# Side-chain swaps in an antibody Fv against acylphosphatase

The target is an acylphosphatase from Pseudomonadota: MSEHRSVAIIVRGRVQGVGYRAWTKGVAEARGLAGTVRNRQDGSVEAHLAGPAEAVAAVIEACRQGPPGARVEDLTVSDRAASSPAAGTRGVQILPTA

The starting Fv, numbered sequentially along each chain: VH: QVQLQESGPGLVKPSETLSLTCTVSGGSINNPGGLWGWIRQPPGKGLEWIGSIGSGGLTNYNPSLKSRVTISVDTSKNQFSLKMNSMTAADTAVYYCAREEVVQADSDDDSYVGALVYWGQGTLVTVSS VL: QSALTQPPSVSGAPGQRVAISCTGSSANIGAGSRVHWYQQLPRTAPKLLIYGTSSRASGVPDRFSGSQSGTSASLVITGLQPEDEADYFCQSNDYSLLTTVFGTGTKVTVL

Co-folded model of the target and the binder:
């Protein structure tokens, strides 16, 4: 049984207009994570991910590279209190830009 | 327009290391909009992705080849390279370098995808004693 | 899945319609990873034909079209012409392996 982990991730650099959100959704869901991903108006990408701690760690490391065309200059991770995604959702949702 | 050209030996002995170089012209190797990749095709067979290298020198390799493969960039020569150790007859193939670029498939903000837009002409590498 | 599955060959007479399937898994096409198609004429490098499921690359005639649904994608050639005789490969990303995967390839023969 893997320990559960919940994180907020902010990715900065050349990370919008490169398919970062769709890529993050695919990579996170392939590892059984739930959460959200969105563009921020300051040019960064924000993700909230929850699931097995090993899977969360693996997705964080993948996000340091990102999809083709991404240039990640900074990635910050903040652990969060354990929380469940909204009932009835099992994946990662792309949210409107905020 | 970006053009790619492979160079290197056409014949490699078993157990030796393959070393190929891709020269990029009509554009900079430092272009941040994508990845530089290597793909191979055994004679009469399909395409196999070997790996790629992007901004900051980050590499991603086919897991089945990862233990034997190194991709690197020489920015001063506008080139990127493939080294593959421990070659065997099964590694005989045409080797292509390619550029994966970010393209927008439709007007949706989420439609950015990477596609292999530019390919070199390929170079046959035969592994034989 | 180490490769996307395509039929080994399809054929048609000039003017006819042929379709090429490309079947993946829940880790690639089924996860929404968009499919690209490459045309490889004999003894040449592959050339990008369709990207992002359905967008034609520059210079590609509108008789080539692509679509994607579920775990599969399809390339359709209408008005088949002799110059369409080539090998066709699909390609997608695999989010589980963090890799690029190609289809097994389909030889199109014009009768």
């Amino acid at each position: 049984m893997s320990e559960h982990r919940s994180v907020a991730i902010i990715v900065r650099g050349r990370v919008q207009g490169v398919g970062y959100r769709a890529w993050t959704k695919g990579v996170a869901e392939a590892r059984g994570l739930a959460g959200t991903v969105r563009n921020r108006q300051d040019g960064s990408v924000e993700a909230h991910l929850a699931g097995p701690a090993e899977a969360v760690a693996a997705v964080i490391e993948a996000c340091r590279q990102g999809p083709p065309g991404a240039r990640v200059e900074d990635l910050t991770v903040s652990d969060r209190a354990a929380s469940s995604p909204a009932a009835g959702t099992r994946g990662v949702q792309i949210l409107p830009t905020a | 327009q970006v053009q790619l050209q492979e160079s290197g030996p056409g014949l490699v002995k078993p157990s030796e290391t393959l070393s190929l170089t891709c020269t990029v012209s009509g554009g900079s190797i430092n272009n941040p909009g994508g990845l530089w990749g290597w793909i191979r095709q055994p004679p009469g067979k399909g395409l196999e992705w070997i790996g790629s290298i992007g901004s900051g020198g980050l590499t991603n390799y086919n897991p089945s080849l990862k233990s034997r493969v190194t991709i690197s960039v020489d920015t001063s020569k506008n080139q990127f390279s493939l080294k593959m150790n421990s070659m065997t007859a099964a590694d005989t193939a045409v080797y292509y370098c390619a550029r994966e670029e970010v393209v927008q498939a439709d007007s949706d903000d989420d439609s950015y995808v990477g596609a292999l837009v530019y390919w070199g002409q390929g170079t046959l590498v035969t592994v034989s004693s | 899945q180490s490769a996307l599955t395509q039929p080994p060959s399809v054929s048609g007479a000039p003017g006819q319609r042929v379709a090429i399937s490309c079947t993946g898994s829940s880790a690639n096409i089924g996860a929404g990873s968009r499919v690209h198609w490459y045309q490889q004429l004999p003894r040449t490098a592959p050339k990008l034909l369709i990207y992002g499921t359905s967008s034609r690359a520059s210079g590609v005639p509108d008789r080539f079209s692509g679509s994607q649904s579920g775990t599969s994608a399809s390339l359709v050639i209408t008005g088949l012409q002799p110059e369409d005789e080539a090998d066709y490969f699909c390609q997608s990303n695999d989010y589980s392996l963090l890799t690029t995967v190609f289809g097994t390839g389909t030889k199109v023969t014009v009768l």

Every structure and outcome here is a model's prediction, and none has been measured.

## 1. VH p.Gly33Gln / VL p.Leu98Asn

VH Gly33, in CDR-H1, grazes target Arg14 and Gly69, while VL Leu98, in CDR-L3, rests against target Val27. The variant brings a large predicted loss and cannot be reliably placed on the target. Glutamine may crowd a spot that suits glycine, and polar asparagine is probably a poor partner for valine, but the two effects cannot be separated. The starting Fv remains the working design.

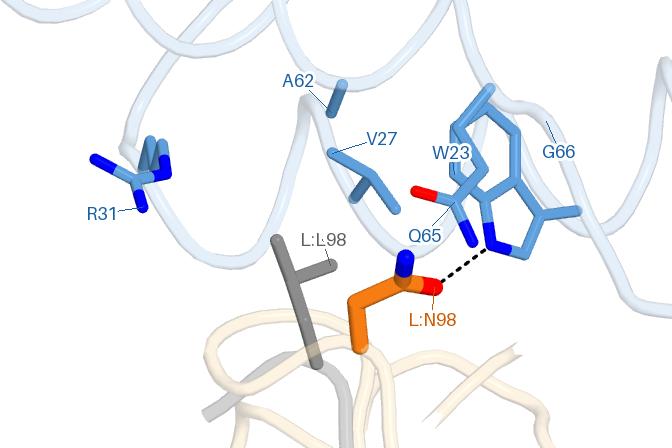
VL p.Leu98Asn near target Trp23, Val27 and Arg31, with the old side chain gray, the new one orange and target residues blue. Only one of the repeated predictions is pictured each time, with dashes for its possible hydrogen bonds; the text goes by what most predictions agree on, which may be fewer bonds.

## 2. VH p.Gly33Glu / p.Leu35Ile / p.Asn60Ser

VH Gly33 changes again, along with VH Leu35, which lies against target Pro68, and VH Asn60 in CDR-H2, which brushes target Gln65. Computed binding goes down sharply, leaving no dependable structure. Isoleucine branches closer to the backbone than leucine and may fit the proline less well, or position 33 may lack room for a side chain.

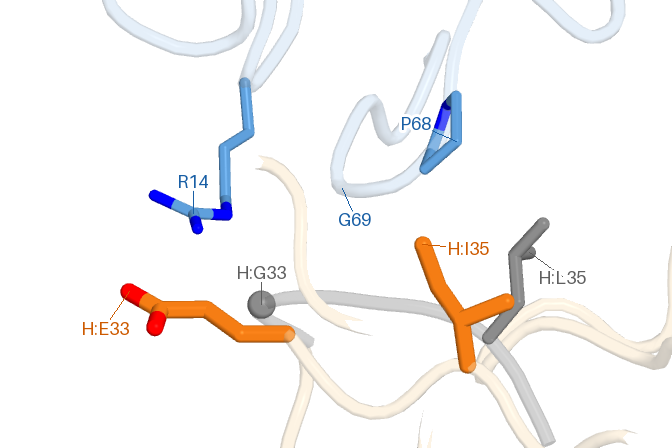
VH p.Gly33Glu / p.Leu35Ile beside target Arg14, Pro68 and Gly69.

## 3. VH p.Val102Ile / p.Ser107Pro / p.Leu116Phe

In CDR-H3, VH Val102 lightly touches target Gly17, Val18, Pro68 and Gly69, whereas VH Ser107 and Leu116 make no lasting contact. The calculation strongly disfavors this variant and finds no convincing complex. Proline restricts the backbone and the other swaps add bulk, so the loop's shape may be disturbed.

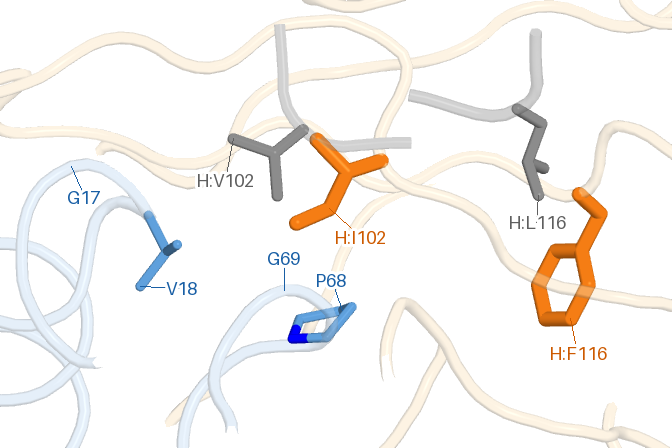
VH p.Val102Ile / p.Leu116Phe with target Gly17, Val18, Pro68 and Gly69.

## 4. VH p.Ser55Leu / p.Glu100Tyr / p.Tyr112Trp

VH Ser55, in CDR-H2, skims target Arg71. In CDR-H3, VH Glu100 leans on target Pro68, and VH Tyr112 covers target Gly17 and Val18. The combination is predicted to be very damaging, and its position on the target becomes uncertain. All three side chains grow, which makes crowding a plausible cause.

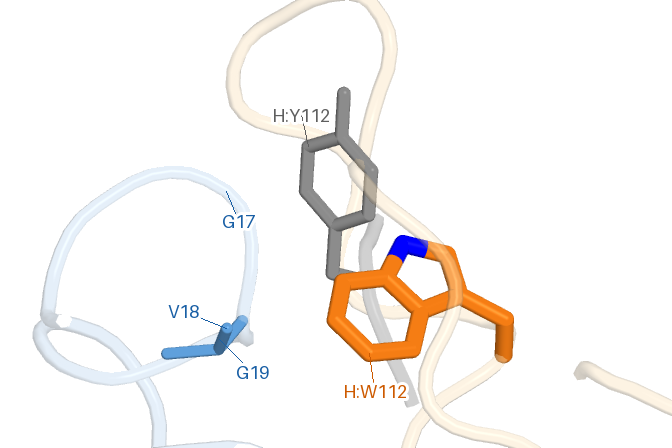
VH p.Tyr112Trp beside target Gly17, Val18 and Gly19.

## 5. VH p.Asn60Trp / p.Ser107Asp / p.Gly114Asn

VH Asn60 only just reaches target Gln65, and VH Ser107 and Gly114 in CDR-H3 have no stable partner. The result is a predicted gain, and all three swaps enter the working design.

VH Trp60 spreads across target Gln65 and Pro67 through Ala70, hydrogen-bonding to the backbone of target Gly66 and Pro67. VH Asn114 bonds to the backbone of target Pro68, while VH Asp107 stays out of contact. A loop rich in glycine and proline leaves backbone accessible, which probably suits a broad ring and hydrogen-bond donors, though no single swap can be credited.

Neighbors adjust too. VH Leu58 moves from target Gln65 to Arg71, which also bonds to the VH Ser55 backbone. VH Leu35 gains target Gly69, while VH Pro32 and Glu100 lose their packing.

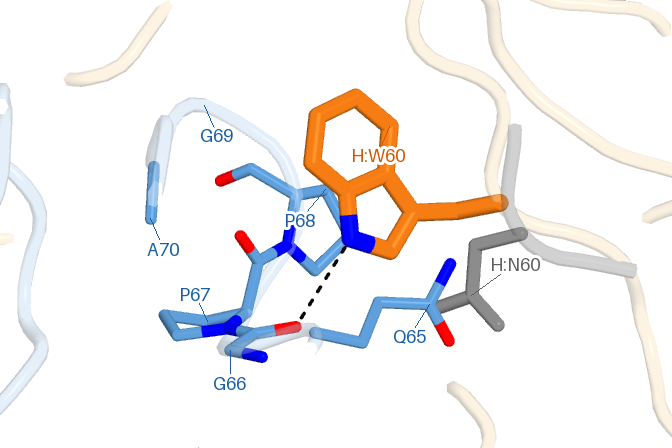
VH p.Asn60Trp with target Gln65 through Ala70.

## 6. VL p.Ser96Lys / p.Leu98Phe

Both CDR-L3 residues face a target helix, VL Ser96 grazing its Ala30 and VL Leu98 meeting its Val27. Computed binding drops steeply, with no trustworthy placement. The space beside the helix may be too tight for a long lysine or a rigid phenyl ring.

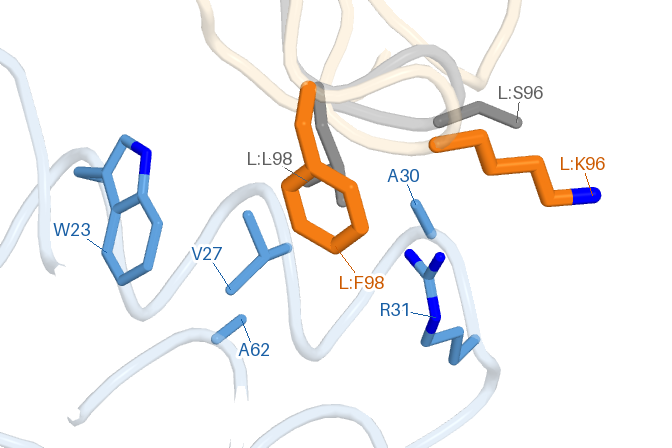
VL p.Ser96Lys / p.Leu98Phe near target Trp23, Val27, Ala30 and Arg31.

## 7. VH p.Ser55Asn / VL p.Tyr95His

VH Ser55 bonds through its backbone to target Arg71, and VL Tyr95 in CDR-L3 lies across target Trp23, Gly26 and Val27. A large predicted loss follows, and the new contacts cannot be read with confidence. Histidine, smaller and more polar, may cover this hydrophobic helix face less well.

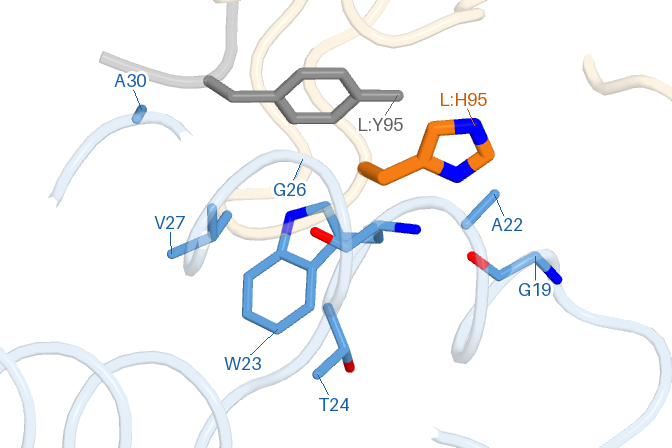
VL p.Tyr95His beside target Trp23, Gly26 and Val27.

## 8. VH p.Leu35Phe / p.Asp110Thr

VH Leu35 sits against target Pro68 and Gly69, and VH Asp110 in CDR-H3 against target Ile94. This pair is heavily disfavored by the calculation, which settles on no clear binding geometry. Both replacements of VH Leu35 so far accompany losses, hinting that leucine's shape matters, although neither is made alone.

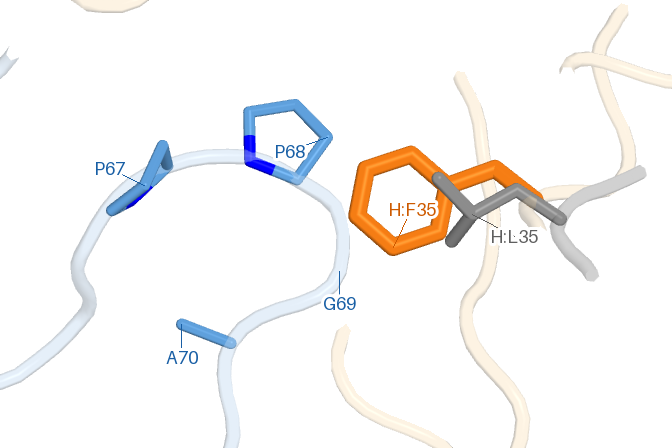
VH p.Leu35Phe with target Pro67 through Ala70.

## 9. VH p.Thr59Tyr / p.Asp110Trp / VL p.Ser96Ile

The backbone of VH Thr59, in CDR-H2, bonds to target Gln65. VH Asp110 contacts target Ile94, and VL Ser96 brushes target Ala30. The swaps are predicted to be severely damaging.

The Fv shifts, with VH Trp110 meeting target Val7 and Arg80 and the other new residues finding no steady partner. Hydrogen bonds to target Arg71 and Pro67 disappear, as does VL Leu98 packing on target Val27. The added bulk may push the antibody out of register.

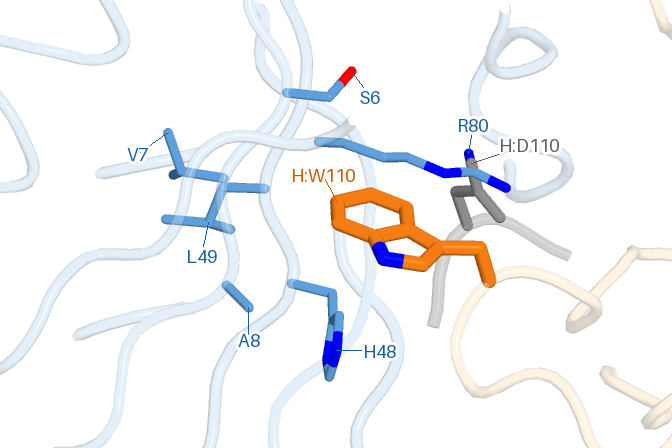
VH p.Asp110Trp near target Val7 and Arg80.

## 10. VH p.Leu58Ile / p.Ala105Val

VH Leu58 in CDR-H2 rests on target Arg71, while VH Ala105 in CDR-H3 has no persistent contact. Computed binding goes up, and the working design takes both swaps. VH Ile58 keeps the same partner and VH Val105 gains none, so the contacts do not explain the gain.

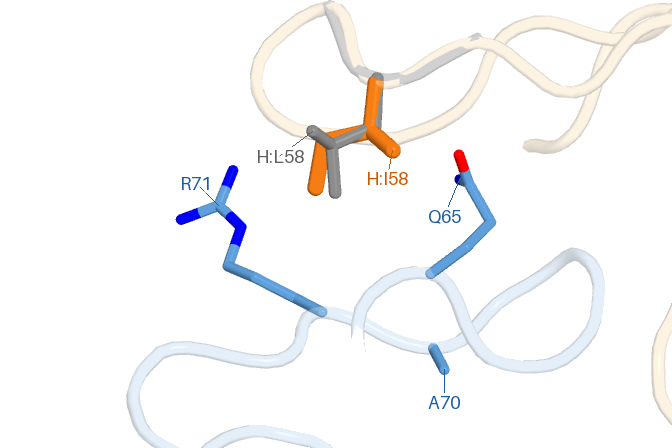
VH p.Leu58Ile beside target Gln65, Ala70 and Arg71.

## 11. VH p.Thr59Arg / p.Tyr112Trp

VH Thr59 makes its backbone bond to target Gln65, and VH Tyr112 lies on target Gly17. The calculation disfavors the variant. Both contacts survive, leaving the cause unclear; the larger side chains pick up no new partners.

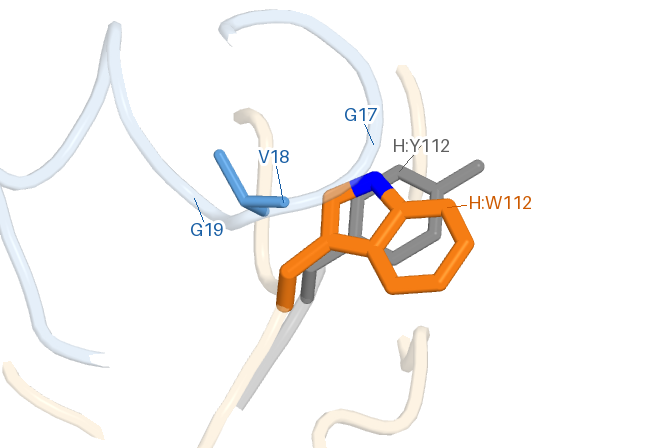
VH p.Tyr112Trp with target Gly17 through Gly19.

## 12. VH p.Tyr112Asn / VL p.Asn93Tyr

VH Tyr112 still lies on target Gly17, and VL Asn93 in CDR-L3 has no regular contact. The pair is predicted to be advantageous and joins the working design.

VH Asn112 hydrogen-bonds to the backbone of target Gly17, while VL Tyr93 both presses against and hydrogen-bonds to target Trp23. VH Trp60 gives up its bond to target Pro67. An amide plausibly suits exposed loop backbone, and an aromatic ring suits tryptophan; either or both could account for the gain.

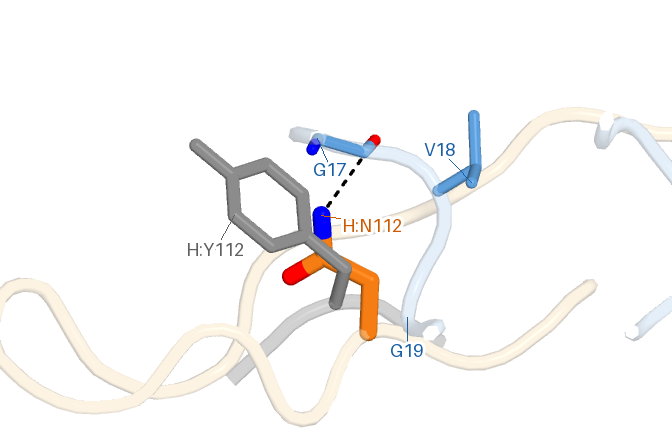
VH p.Tyr112Asn beside target Gly17, Val18 and Gly19.

## 13. VL p.Tyr93Val / p.Tyr95Trp

VL Tyr93 engages target Trp23, while VL Tyr95 covers target Trp23, Gly26 and Val27 and bonds through its backbone to target Arg31. The predicted loss is large.

VL Val93, probably too short, loses contact. VL Trp95 covers target Ala22, Trp23 and Gly26 but no longer Val27, and the backbone bonds from VL positions 95 and 96 to target Arg31 vanish. A bigger ring need not fit a helix better.

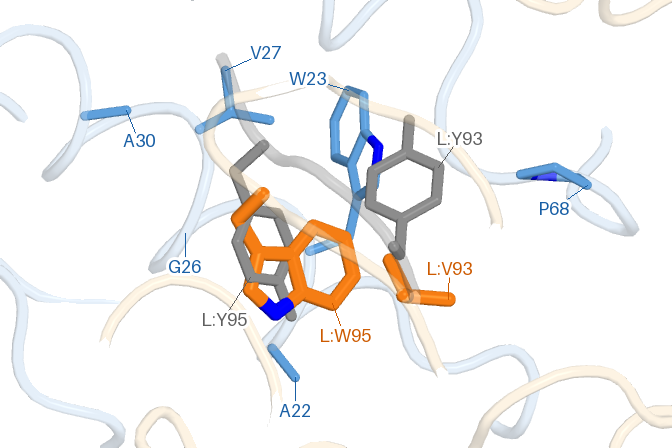
VL p.Tyr93Val / p.Tyr95Trp near target Ala22, Trp23, Gly26 and Val27.

## 14. VH p.Gly56Ser / p.Trp60Tyr / p.Asp107Pro

VH Gly56 in CDR-H2 skims target Arg71, VH Trp60 spans target Gln65 to Ala70, and VH Asp107 has no steady partner. Computed binding falls a long way.

VH Tyr60 bonds to the backbone of target Pro67 but misses Gly69 and Ala70. VH Ser56 settles against target Arg71, which loses its hydrogen bond from VH Ser55. New contacts with target Arg14 and Gly19 apparently do not compensate. Reduced loop coverage may be responsible, as may proline at VH 107, also present in variant 3.

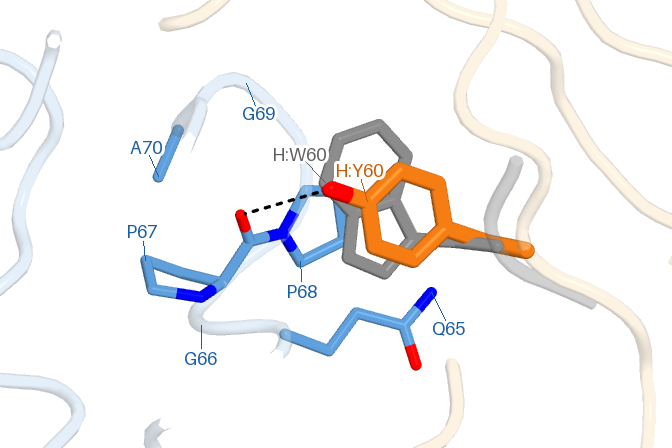
VH p.Trp60Tyr with target Gln65 through Ala70.

## 15. VH p.Pro32Asp / p.Asn112Ser / VL p.Tyr95Arg

VH Pro32 in CDR-H1 now makes no stable contact, VH Asn112 bonds to target Gly17, and VL Tyr95 covers the target helix. The calculation strongly disfavors this combination.

VH Asp32 finds no partner, VH Ser112 loses the hydrogen bond, and VL Arg95 merely grazes target Ala22. The Fv shifts, taking VH Trp60 off target Gly69 and Ala70. Charged, flexible arginine is probably a poor substitute for a ring on a hydrophobic surface, and serine may lack asparagine's reach.

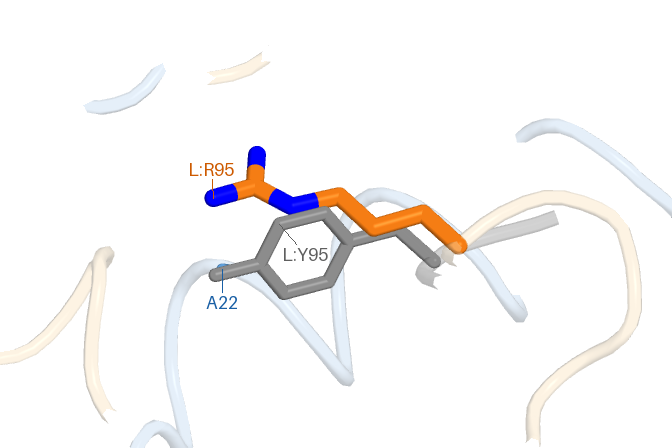
VL p.Tyr95Arg near target Ala22.

## 16. VH p.Pro32Asp / p.Asp110His

VH Pro32 has no lasting partner, whereas VH Asp110 lies against target Arg21 and forms a salt bridge with it. The swaps are predicted to be tolerated, with essentially no change, and the working design stays as it is.

VH Asp32 brushes target Arg14, and VH His110 brushes target Gly19. The salt bridge thus seems dispensable, perhaps because water competes for surface charges. The result also suggests that the loss in variant 15 comes from its other two swaps.

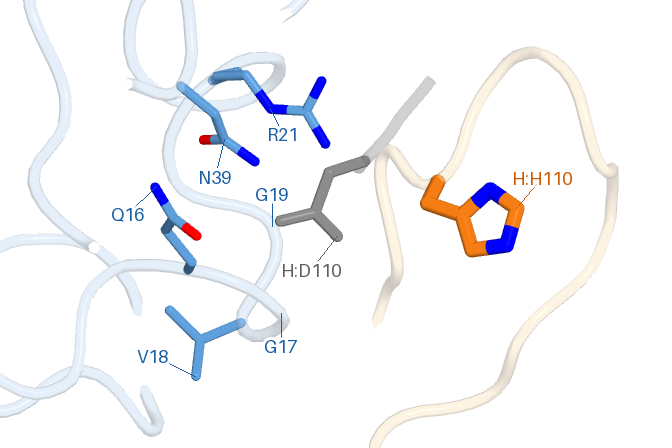
VH p.Asp110His near target Gly19 and Arg21.

## The final design and what the target wants

The best design is variant 12, carrying VH p.Leu58Ile / p.Asn60Trp / p.Ala105Val / p.Ser107Asp / p.Tyr112Asn / p.Gly114Asn and VL p.Asn93Tyr. It shows a large predicted gain over the start, with a confidently modelled interface.

Its sequence: VH: QVQLQESGPGLVKPSETLSLTCTVSGGSINNPGGLWGWIRQPPGKGLEWIGSIGSGGITWYNPSLKSRVTISVDTSKNQFSLKMNSMTAADTAVYYCAREEVVQVDDDDDSNVNALVYWGQGTLVTVSS VL: QSALTQPPSVSGAPGQRVAISCTGSSANIGAGSRVHWYQQLPRTAPKLLIYGTSSRASGVPDRFSGSQSGTSASLVITGLQPEDEADYFCQSYDYSLLTTVFGTGTKVTVL

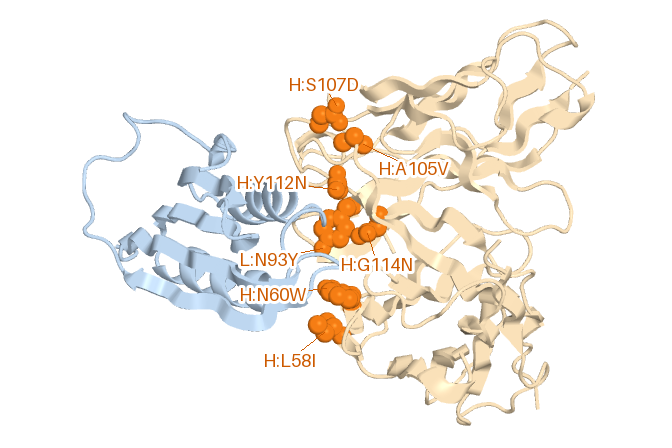
The final complex, with the target pale blue, the Fv pale orange and side chains that differ from the start as orange spheres.

The predictions favor a binder that holds three patches, though the grouped swaps make each residue's share an inference. Along target Gln65 to Arg71, they favor a broad tryptophan at VH 60, aliphatic side chains at VH 35 and 58, and small hydrogen-bonding ones at VH 55 and 114.

On the target helix from Trp23 to Arg31, they favor tyrosines at VL 93 and 95 and leucine at VL 98, with the backbone of VL 95 and 96 bonding to target Arg31. At target Gly17 and Val18, they favor a compact amide at VH 112 and valine at VH 102. The salt bridge to target Arg21 appears optional.

The calculations weigh against variants that add bulk at VH 33, 35, 55 or 59 or VL 96, put proline at VH 107, or replace VH Trp60, VL Tyr93, VL Tyr95 or VL Leu98. Overall, they favor well-fitted rings on the target's proline-rich loop and helix, supported by hydrogen bonds to its exposed backbone.